# An antibody Fv against a DUF86 domain-containing protein

The binder covers a largely helical surface of a DUF86 domain-containing protein from Ignavibacteria. Hydrophobic side chains lie among lysines and arginines there, beside a loop bearing aromatic and acidic residues. All structures and binding effects described here are computed; none is measured.

Target sequence: MSKRDWKILFEDILDSIYKIDNYTKGIDFETFKSNSMLIDAVVRNIEIIGEASSKIPDEIKNNFSEVPWVKLKGIRNRIVHDYFGVDVEIIWKIIEKDLVELKQQIEIALKN

Starting Fv: VH: QITLKESGPTLVKPTQTLTLTCTVSGFSLTSSDVHWIRQPPGKALEWLGVINQSGETKYNAAFMSRLTITKDNSKNQVVLTMNNMDPVDTATYYCARTEIFYGFLDYWGQGTLVTVSS VL: DIQMTQSPSSLSASVGDRVTITCKASQDIEDNVAWYQQKPGKAPKLLIYDAKNRATGVPDRFSGSGYGTDFTFTISSLQPEDIATYFCQQYYTTQTTFGQGTKLEIK

Predicted starting complex, target first:
């Protein structure tokens, strides 16, 4: 187990959340919905979050059980595998709720 | 408590349209996908289709010409409509859910046997 | 379509035996596999999700493993109440598919 390797992955997750926060600062859903470049940038960072999460060993995930690992895997799978295409309403819900929860838990985990 | 329950006719004549209603409780249709699956007597499960939280649908290609899934979020109902029923469509019909980000079917209805016979 | 080839189709074992059932996917599906138990006349019940995770309330004797194309479901010590048909499911894509099932009997 490399403590440096998984901590870097946690930092990558947090960095991508910070990018999404910055990109969407002061933006409402109607503005988000109409801006395809912004949507693409947010989707890309959600994919980065999911990919980094998938590389974290189960042993490490078990030590940070308050992080919503199963939901993160599901979010990544929905974005990557979903044949419905990109659903802007789902992306917005992820920004408003799921990423807020994740950010808090990753920040707590990194302070250990 | 999370539940799903299928209701509708148990006997349908060939060529008629089957309409089944899945009534859900304990969760919101705006945060879940609902699937329809059937099982002919003594045979394997067959996936029919899914309606997602937004109301978008996907159907099994083998059934897509005859199949419509709709929902009413305020009534907690998901409706399966299947046209031109045939005796080979005799099966137990299930509705089952996934949470919005998962693909596994964590809760199933009890199923309803639909017999297609003259 | 992603095909799930399940084996064996039927299996007879004694109480206390270790039982193993396999599913093979026609392509890499990562760990997007669930296992279900279906008792006669009843709806399927989720036992295992994401290849290895037990659903809430599922006894420890049920386990799963695998990644990619080859997946294994195990009952470590068969109990009389485990008589059922067991199915795998892939959910790598929205168009989910099921294995044909394994009918488990007590001899």
């Amino acid at each position: 187990m490399s403590k440096r390797d998984w901590k870097i992955l946690f930092e990558d997750i947090l960095d991508s959340i910070y990018k999404i926060d910055n990109y969407t600062k002061g933006i409402d859903f109607e503005t988000f919905k109409s801006n395809s470049m912004l949507i693409d940038a947010v989707v890309r960072n959600i994919e980065i979050i999911g990919e980094a999460s998938s590389k974290i060993p189960d042993e490490i995930k078990n030590n940070f059980s308050e992080v919503p690992w199963v939901k993160l895997k599901g979010i990544r799978n929905r974005i990557v595998h979903d044949y419905f295409g990109v659903d802007v309403e789902i992306i917005w819900k992820i920004i408003e709720k799921d990423l807020v929860e994740l950010k808090q838990q990753i920040e707590i985990a990194l302070k250990n | 408590q999370i539940t799903l329950k299928e209701s509708g006719p148990t006997l349908v004549k060939p060529t008629q349209t089957l309409t089944l209603t899945c009534t859900v409780s304990g969760f919101s249709l705006t945060s879940s996908d609902v699937h329809w699956i059937r099982q002919p007597p003594g045979k394997a499960l067959e996936w029919l289709g899914v309606i997602n939280q937004s109301g978008e649908t996907k159907y099994n290609a083998a059934f897509m010409s005859r199949l419509t899934i709709t929902k009413d979020n305020s009534k907690n109902q998901v409706v399966l409509t299947m046209n031109n029923m045939d005796p080979v469509d005799t099966a137990t019909y299930y509705c089952a859910r996934t949470e919005i980000f998962y693909g596994f079917l964590d809760y199933w209805g009890q199923g309803t046997l639909v017999t297609v016979s003259s | 379509d992603i095909q799930m080839t399940q084996s064996p189709s039927s299996l007879s074992a004694s109480v206390g035996d270790r039982v193993t059932i396999t599913c093979k996917a026609s392509q890499d599906i990562e760990d997007n596999v669930a296992w279900y138990q279906q008792k006669p006349g009843k709806a399927p019940k989720l036992l295992i999700y994401d290849a290895k995770n037990r659903a809430t309330g599922v006894p420890d004797r049920f386990s799963g493993s695998g990644y990619g194309t080859d997946f294994t479901f195990t009952i470590s010590s068969l109990q009389p109440e485990d008589i059922a048909t067991y199915f795998c499911q892939q959910y790598y894509t929205t168009q989910t598919t099921f294995g044909q099932g394994t009918k488990l009997e007590i001899k």

Residues are numbered sequentially along each chain, not by an antibody convention. Each variant is built on and compared with the parent sequence, the best design up to that point.

## CDR-H3 and the target helices

The first variant combines heavy-chain F101R and Y102R. In the parent sequence, Phe101 lies against target Gly74, Ile75, Arg78, Ile90 and Ile94, while Tyr102 covers target Val70 and Lys71. Predicted affinity falls sharply, and the mutations are dropped. The variant cannot be placed reliably on the target, so its contacts are unknown. Arginines probably suit neither the hydrophobic patch nor its positively charged border.

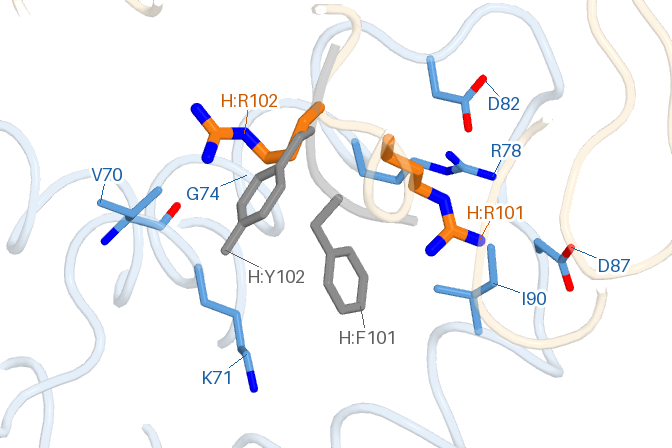
Heavy-chain F101R and Y102R are overlaid on the parent pose by target Val70, Lys71, Gly74, Arg78, Asp82, Asp87 and Ile90, with old side chains gray, new ones orange and target residues blue. Dashes in these pictures mark polar contacts in a single prediction; the text goes by what most predictions agree on, which may be fewer bonds.

## The light chain and CDR-H2

Light-chain K52R and T93I alter a CDR-L2 lysine that forms a salt bridge with target Asp58 and a CDR-L3 threonine resting on target Tyr83. Predicted affinity is essentially unchanged, and the parent sequence stays. Arg52 keeps the bridge, as expected when charge is conserved, while Ile93 only grazes target Asp82 and Tyr83. A new hydrogen bond from light-chain Asn32 to target Lys73 brings no evident net benefit.

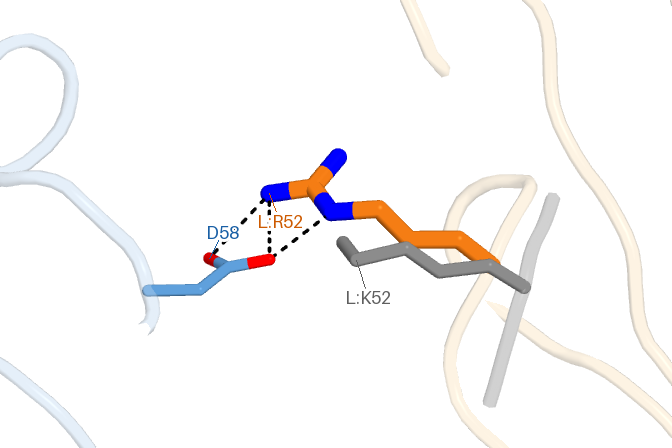
Light-chain K52R is shown beside target Asp58.

In CDR-H2, heavy-chain E56K and K58L come together. Glu56 touches target Phe84 and sits near the like-charged Asp87; Lys58 lies on target Tyr83 and Phe84 and hydrogen-bonds to the Tyr83 backbone. The calculation has no real preference, so neither mutation is kept. Both new side chains retain the aromatic contacts. Relief of the charge repulsion may offset the lost hydrogen bond, or both may matter little.

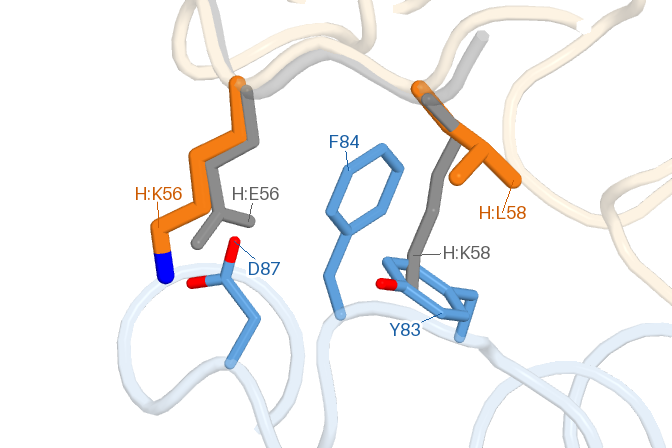
Heavy-chain E56K and K58L appear with target Tyr83, Phe84 and Asp87.

Light-chain Y92S shrinks a CDR-L3 residue that leans on target His81 and bonds to it through its own backbone. The variant performs like the parent sequence in silico and is set aside. Ser92 scarcely reaches His81, while light-chain Asn32 gains a hydrogen bond to target Lys73. The tyrosine ring appears dispensable.

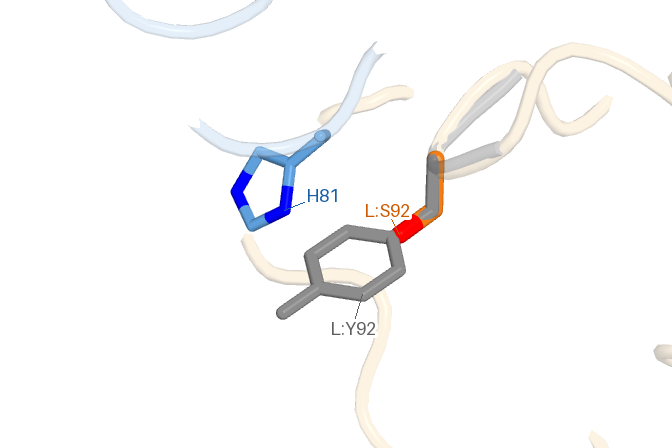
Light-chain Y92S is drawn next to target His81.

Heavy-chain Q53H is paired with light-chain T94G. Gln53, in CDR-H2, hydrogen-bonds to target Arg78 and Asp87 and touches Ile90. Thr94, in CDR-L3, bonds to target Asp82 and the Tyr83 backbone and rests on Phe84. This variant is predicted to bind more tightly and becomes the parent sequence.

His53 keeps the Asp87 bond and the Ile90 contact, whereas Gly94 only brushes Tyr83. Heavy-chain Tyr102 now reaches target Gly74, and heavy-chain Ser54 loses its bond to Asp87. With hydrogen bonds lost overall, the contacts do not explain the gain, and neither mutation can be credited alone.

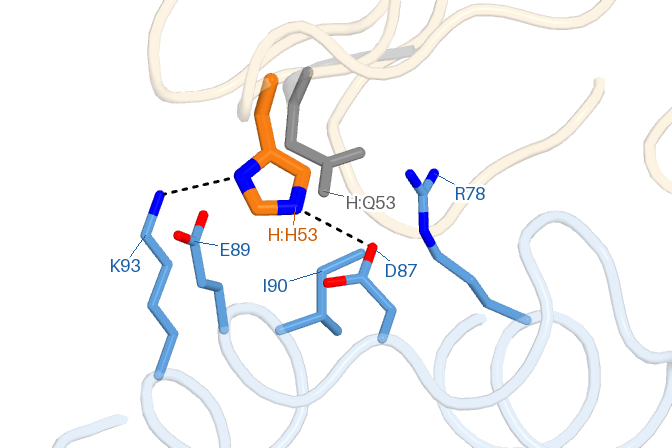
Heavy-chain Q53H is shown among target Arg78, Asp87, Glu89, Ile90 and Lys93.

Heavy-chain E56W and T57I replace the glutamate lying on target Phe84 and a neighboring threonine that hardly meets that ring. The pair underperforms in silico and is discarded. Trp56 makes only glancing contact with target Phe84 and Asp87, and Ile57 remains marginal. Heavy-chain Lys58 also loses its bond to target Tyr83, and heavy-chain Tyr102 leaves Gly74. The added bulk may fit poorly against the target loop.

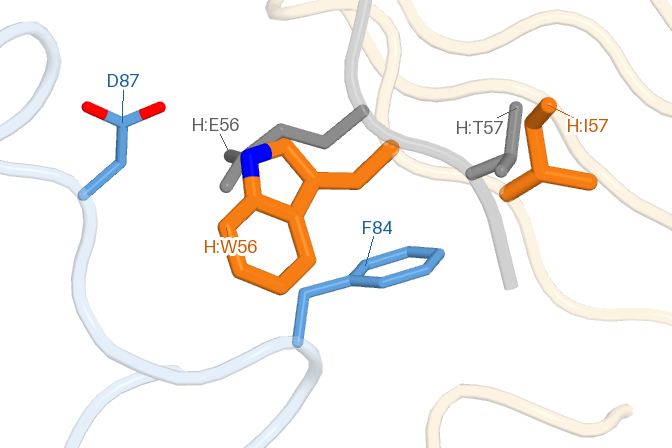
Heavy-chain E56W and T57I appear beside target Phe84 and Asp87.

## The hydrophobic patch and its polar border

Heavy-chain Y102F removes the hydroxyl from the ring covering target Val70, Lys71 and Gly74, while light-chain G94A adds a methyl where glycine skims target Tyr83. Predicted affinity holds steady, leaving the parent sequence in place. Phe102 covers the same residues, and Ala94 meets target Phe84. The ring at heavy-chain 102 therefore seems to matter more than its hydroxyl.

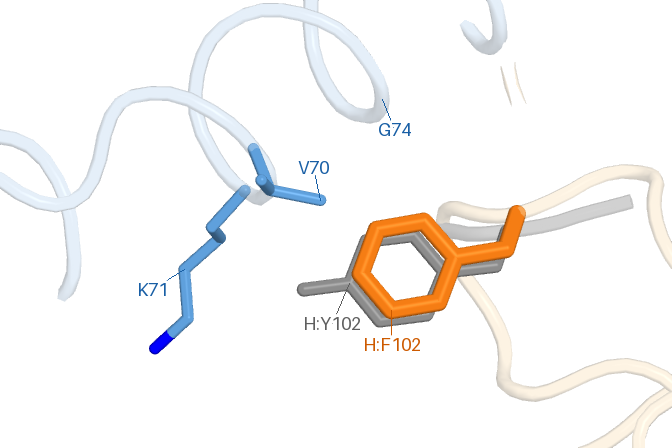
Heavy-chain Y102F is drawn with target Val70, Lys71 and Gly74.

Light-chain N32D and T93I change a CDR-L1 asparagine bonded to target Asn77 and a threonine now only loosely touching target His81 and Tyr83. The result is expected to be a weaker binder and is not retained. Asp32 keeps the Asn77 bond, both it and light-chain Asp50 form salt bridges with target Lys73, and Ile93 settles against His81. Heavy-chain Phe101, however, loses a contact with target Lys71. Added salt bridges guarantee nothing: the cost of burying another carboxylate among acidic neighbors may exceed the return.

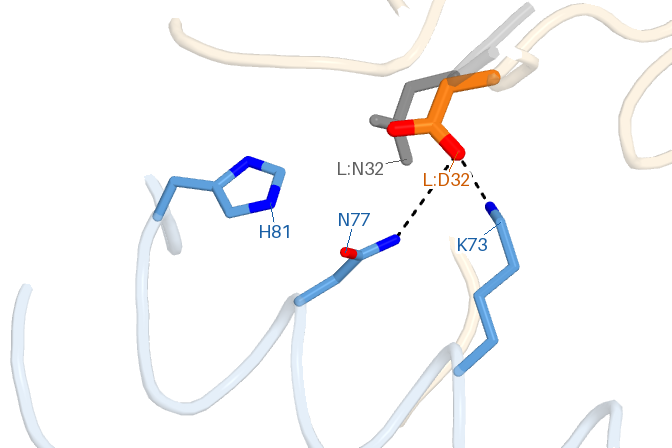
Light-chain N32D is shown with target Lys73, Asn77 and His81.

Heavy-chain H53L replaces the histidine that bonds to target Asp87 and touches Ile90. The calculation rates the two sequences about equally, and histidine stays. Leu53 lies against target Ile90 and Lys93, while heavy-chain Ser54 picks up a bond to Asp87. Nonpolar contact and a neighbor's hydrogen bond plausibly make up for the one lost.

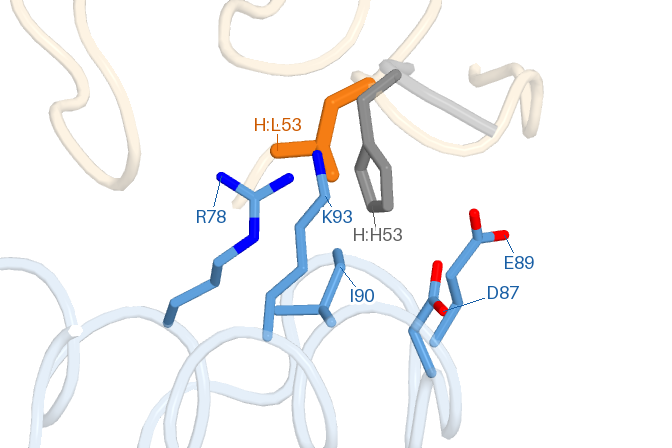
Heavy-chain H53L appears among target Arg78, Asp87, Glu89, Ile90 and Lys93.

Heavy-chain F101V and Y102E return to CDR-H3. Here Phe101 contacts target Lys71, Gly74, Ile75, Ile90, Ile94 and Asp98, and Tyr102 covers Val70, Lys71 and Gly74. The calculation strongly disfavors this variant, which is dropped. No dependable bound structure emerges. Valine is probably too small to span the patch and glutamate too polar for it, though their effects cannot be separated. Together with the arginine variant, this points to a need for aromatic surface at this part of the loop.

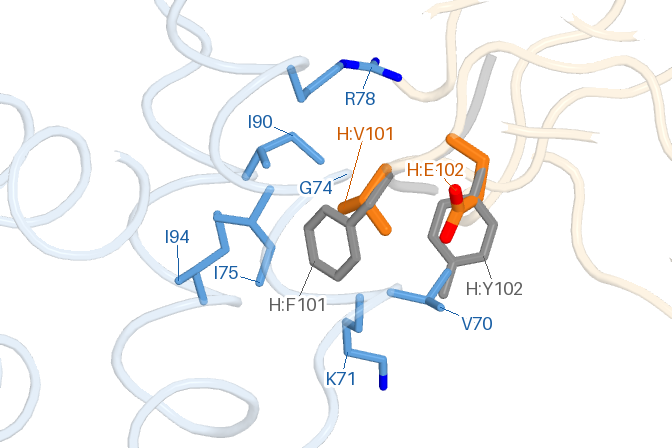
Heavy-chain F101V and Y102E are drawn with target Val70, Lys71, Gly74, Ile75, Arg78, Ile90 and Ile94.

On its own, heavy-chain Y102W enlarges the ring over target Val70, Lys71 and Gly74. Predicted affinity falls, so tyrosine remains. Trp102 holds on to Val70 alone. Being aromatic is evidently not enough: the indole likely cannot sit against the helix as tyrosine and phenylalanine do.

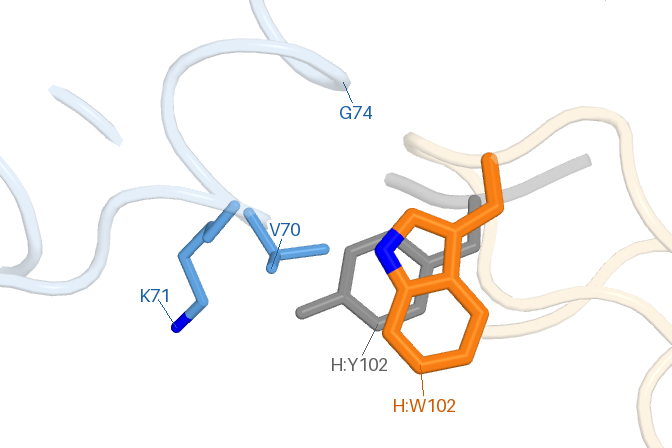
Heavy-chain Y102W is shown beside target Val70, Lys71 and Gly74.

Heavy-chain I100L moves the branch point of a CDR-H3 residue that touches target Ile90 and bonds through its backbone to Arg78. Binding is predicted to be much the same, and the mutation is not adopted. Leu100 retains the Ile90 contact without the hydrogen bond, suggesting that either aliphatic shape can serve.

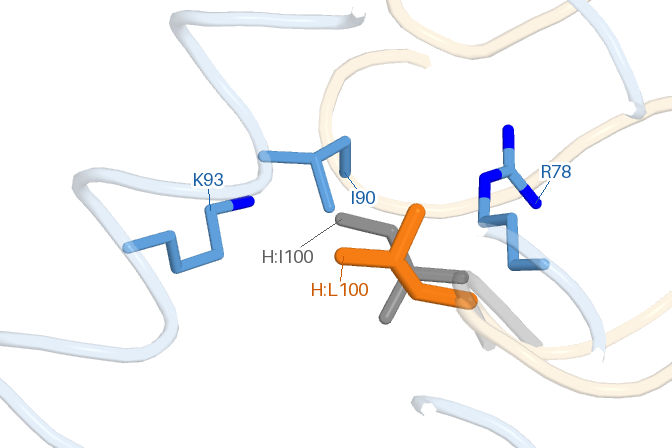
Heavy-chain I100L appears with target Arg78, Ile90 and Lys93.

Farther along CDR-H3, heavy-chain F104W replaces a phenylalanine with no consistent target contact. The variant outperforms the parent sequence in silico and takes its place. Trp104 just reaches target Val70. The gain belongs to this mutation, but so faint a contact hardly explains it; the larger ring might also brace the loop or the junction between the chains.

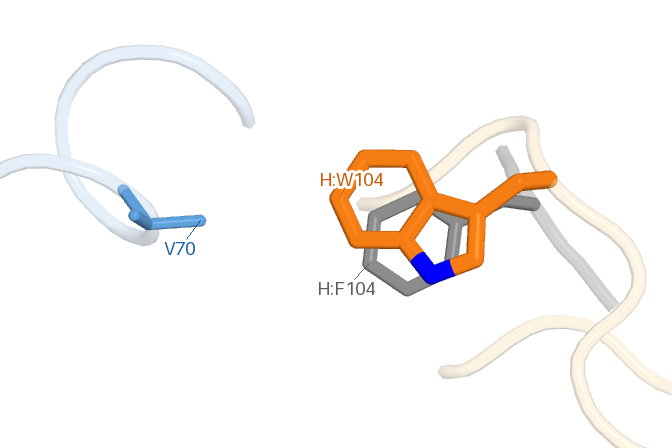
Heavy-chain F104W is drawn near target Val70.

## The charged rim and the CDR3 loops

Heavy-chain D33G and T57D remove the CDR-H1 salt bridge to target Arg78 and put an acid where threonine grazes target Phe84. The variant is predicted to bind more weakly and is discarded. Neither new residue engages the target consistently. In the heavy chain, Val50 and Asn52 come away from Phe84 and His53 loses its bond to target Asp87, although Lys58 gains a bridge to target Asp82. Leaving Arg78 without its partner is a plausible cause, but T57D may contribute.

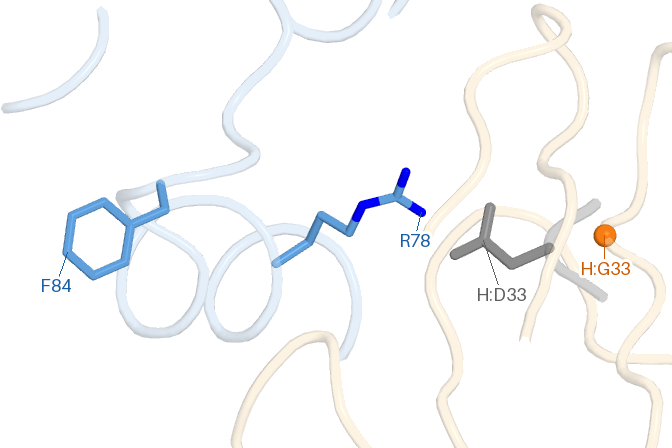
Heavy-chain D33G is shown with target Arg78 and Phe84.

Light-chain Y49F and K52R affect a framework tyrosine at the fringe of target Val70 and the lysine paired with target Asp58. Predicted affinity barely moves, and the parent sequence stands. Phe49 rests more fully on Val70, and Arg52 preserves the bridge. Either positive residue again seems adequate opposite Asp58.

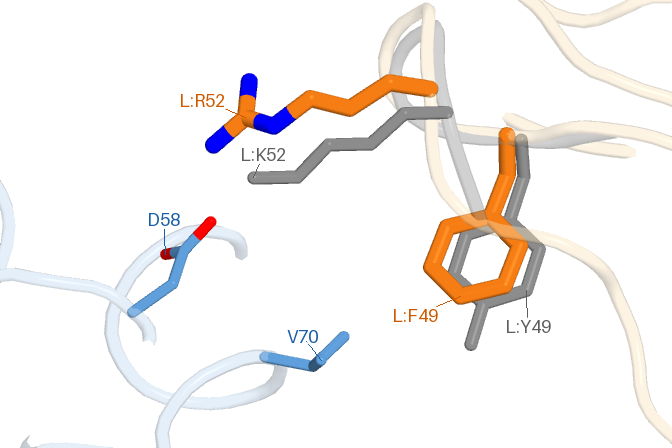
Light-chain K52R and Y49F appear with target Asp58 and Val70.

Heavy-chain G103P accompanies light-chain Y92L. Gly103, in CDR-H3, lightly touches target Tyr83, while Tyr92 lies on target His81 and makes a backbone hydrogen bond to it. Predicted affinity rises, and both mutations enter the parent sequence.

Pro103 has no lasting target contact, and Leu92 stays against His81 without the bond. Heavy-chain Ile100 and Phe101 close onto target Arg78, and light-chain Asn32 bonds to target Lys73. Meanwhile heavy-chain Lys58 and light-chain Tyr91 lose hydrogen bonds to target Tyr83, and heavy-chain Tyr102 leaves Gly74. Proline may stiffen CDR-H3 in a useful shape, but its effect cannot be separated from the leucine's.

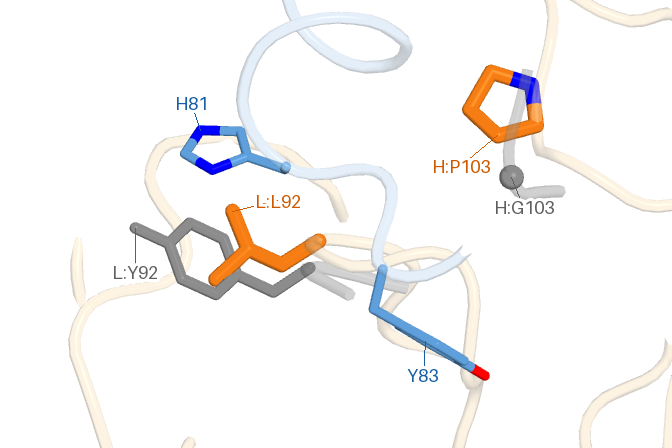
Light-chain Y92L and heavy-chain G103P are drawn with target His81 and Tyr83.

Heavy-chain I100R is combined with light-chain T93S. Ile100 lies against target Arg78 and Ile90, with a backbone bond to Arg78; Thr93 skims target His81 and Tyr83. The calculation disfavors the pair, and it is dropped. Arg100 keeps the bond but gives up the nonpolar contacts and brings positive charge near target Lys93. Ser93 stays peripheral, so lost packing and repulsion at the arginine are the likelier explanation.

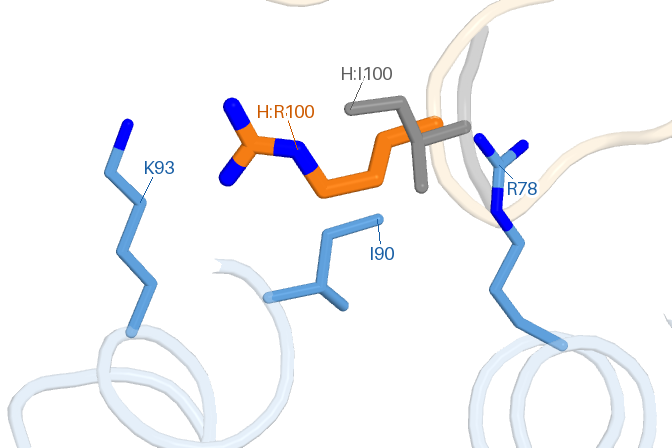
Heavy-chain I100R is shown beside target Arg78, Ile90 and Lys93.

Light-chain D31Y and L92Q replace a CDR-L1 aspartate paired with target Lys73 and the leucine on target His81. Weaker binding is predicted, and neither mutation is kept. Tyr31 touches Lys73 but cannot form a salt bridge, and Gln92 hardly meets His81. Because serine was tolerated at light-chain 92 earlier, the lost bridge may matter more, although that comparison involves a different parent sequence.

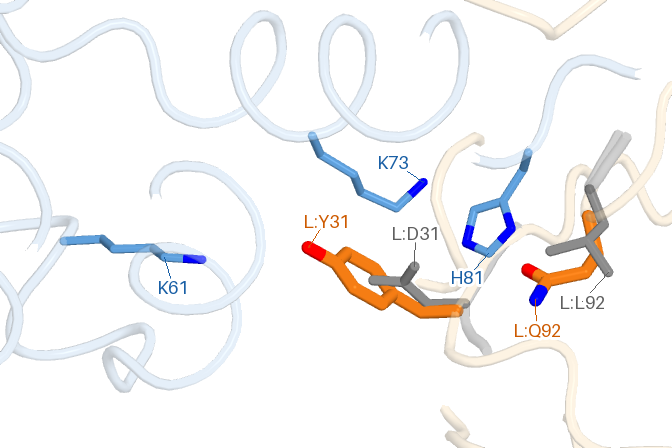
Light-chain D31Y and L92Q appear with target Lys61, Lys73 and His81.

## The whole interface

The best design carries heavy-chain Q53H, G103P and F104W with light-chain Y92L and T94G. It is expected to be a much stronger binder than the starting Fv, and its interface is modelled with confidence.

Final Fv: VH: QITLKESGPTLVKPTQTLTLTCTVSGFSLTSSDVHWIRQPPGKALEWLGVINHSGETKYNAAFMSRLTITKDNSKNQVVLTMNNMDPVDTATYYCARTEIFYPWLDYWGQGTLVTVSS VL: DIQMTQSPSSLSASVGDRVTITCKASQDIEDNVAWYQQKPGKAPKLLIYDAKNRATGVPDRFSGSGYGTDFTFTISSLQPEDIATYFCQQYLTGQTTFGQGTKLEIK

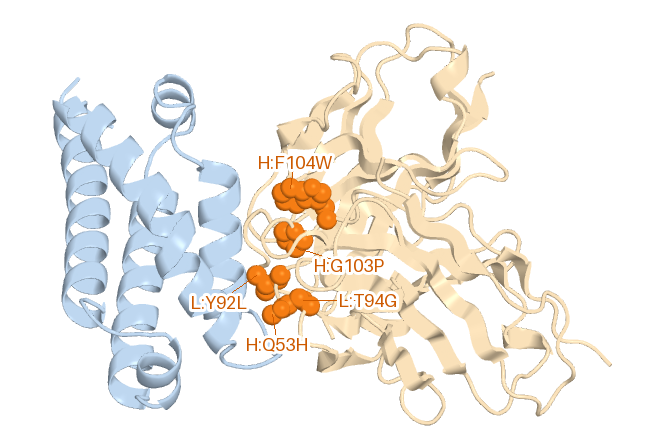
The final complex shows the target in pale blue and the binder in pale orange, with side chains that differ from the start as orange spheres.

The predictions favor a hydrophobic CDR-H3 at the center of the interface. Heavy-chain 100 suits isoleucine or leucine against target Ile90, heavy-chain Phe101 covers the patch around target Ile75, Ile90 and Ile94, and heavy-chain 102 suits tyrosine or phenylalanine over target Val70 and Lys71. Tryptophan is preferred to phenylalanine at heavy-chain 104. Heavy-chain Pro103 with light-chain Leu92, and heavy-chain His53 with light-chain Gly94, are supported as pairs.

Around this center, the calculations favor keeping complementary charges: heavy-chain Asp33 opposite target Arg78, light-chain Asp31 opposite target Lys73, and lysine or arginine at light-chain 52 opposite target Asp58.

They weigh most heavily against replacing both rings at heavy-chain 101 and 102 with small or charged residues, and they also disfavor tryptophan at 102. Paired mutations suggest avoiding arginine at heavy-chain 100, added bulk at heavy-chain 56 and 57, and an extra acid at light-chain 32.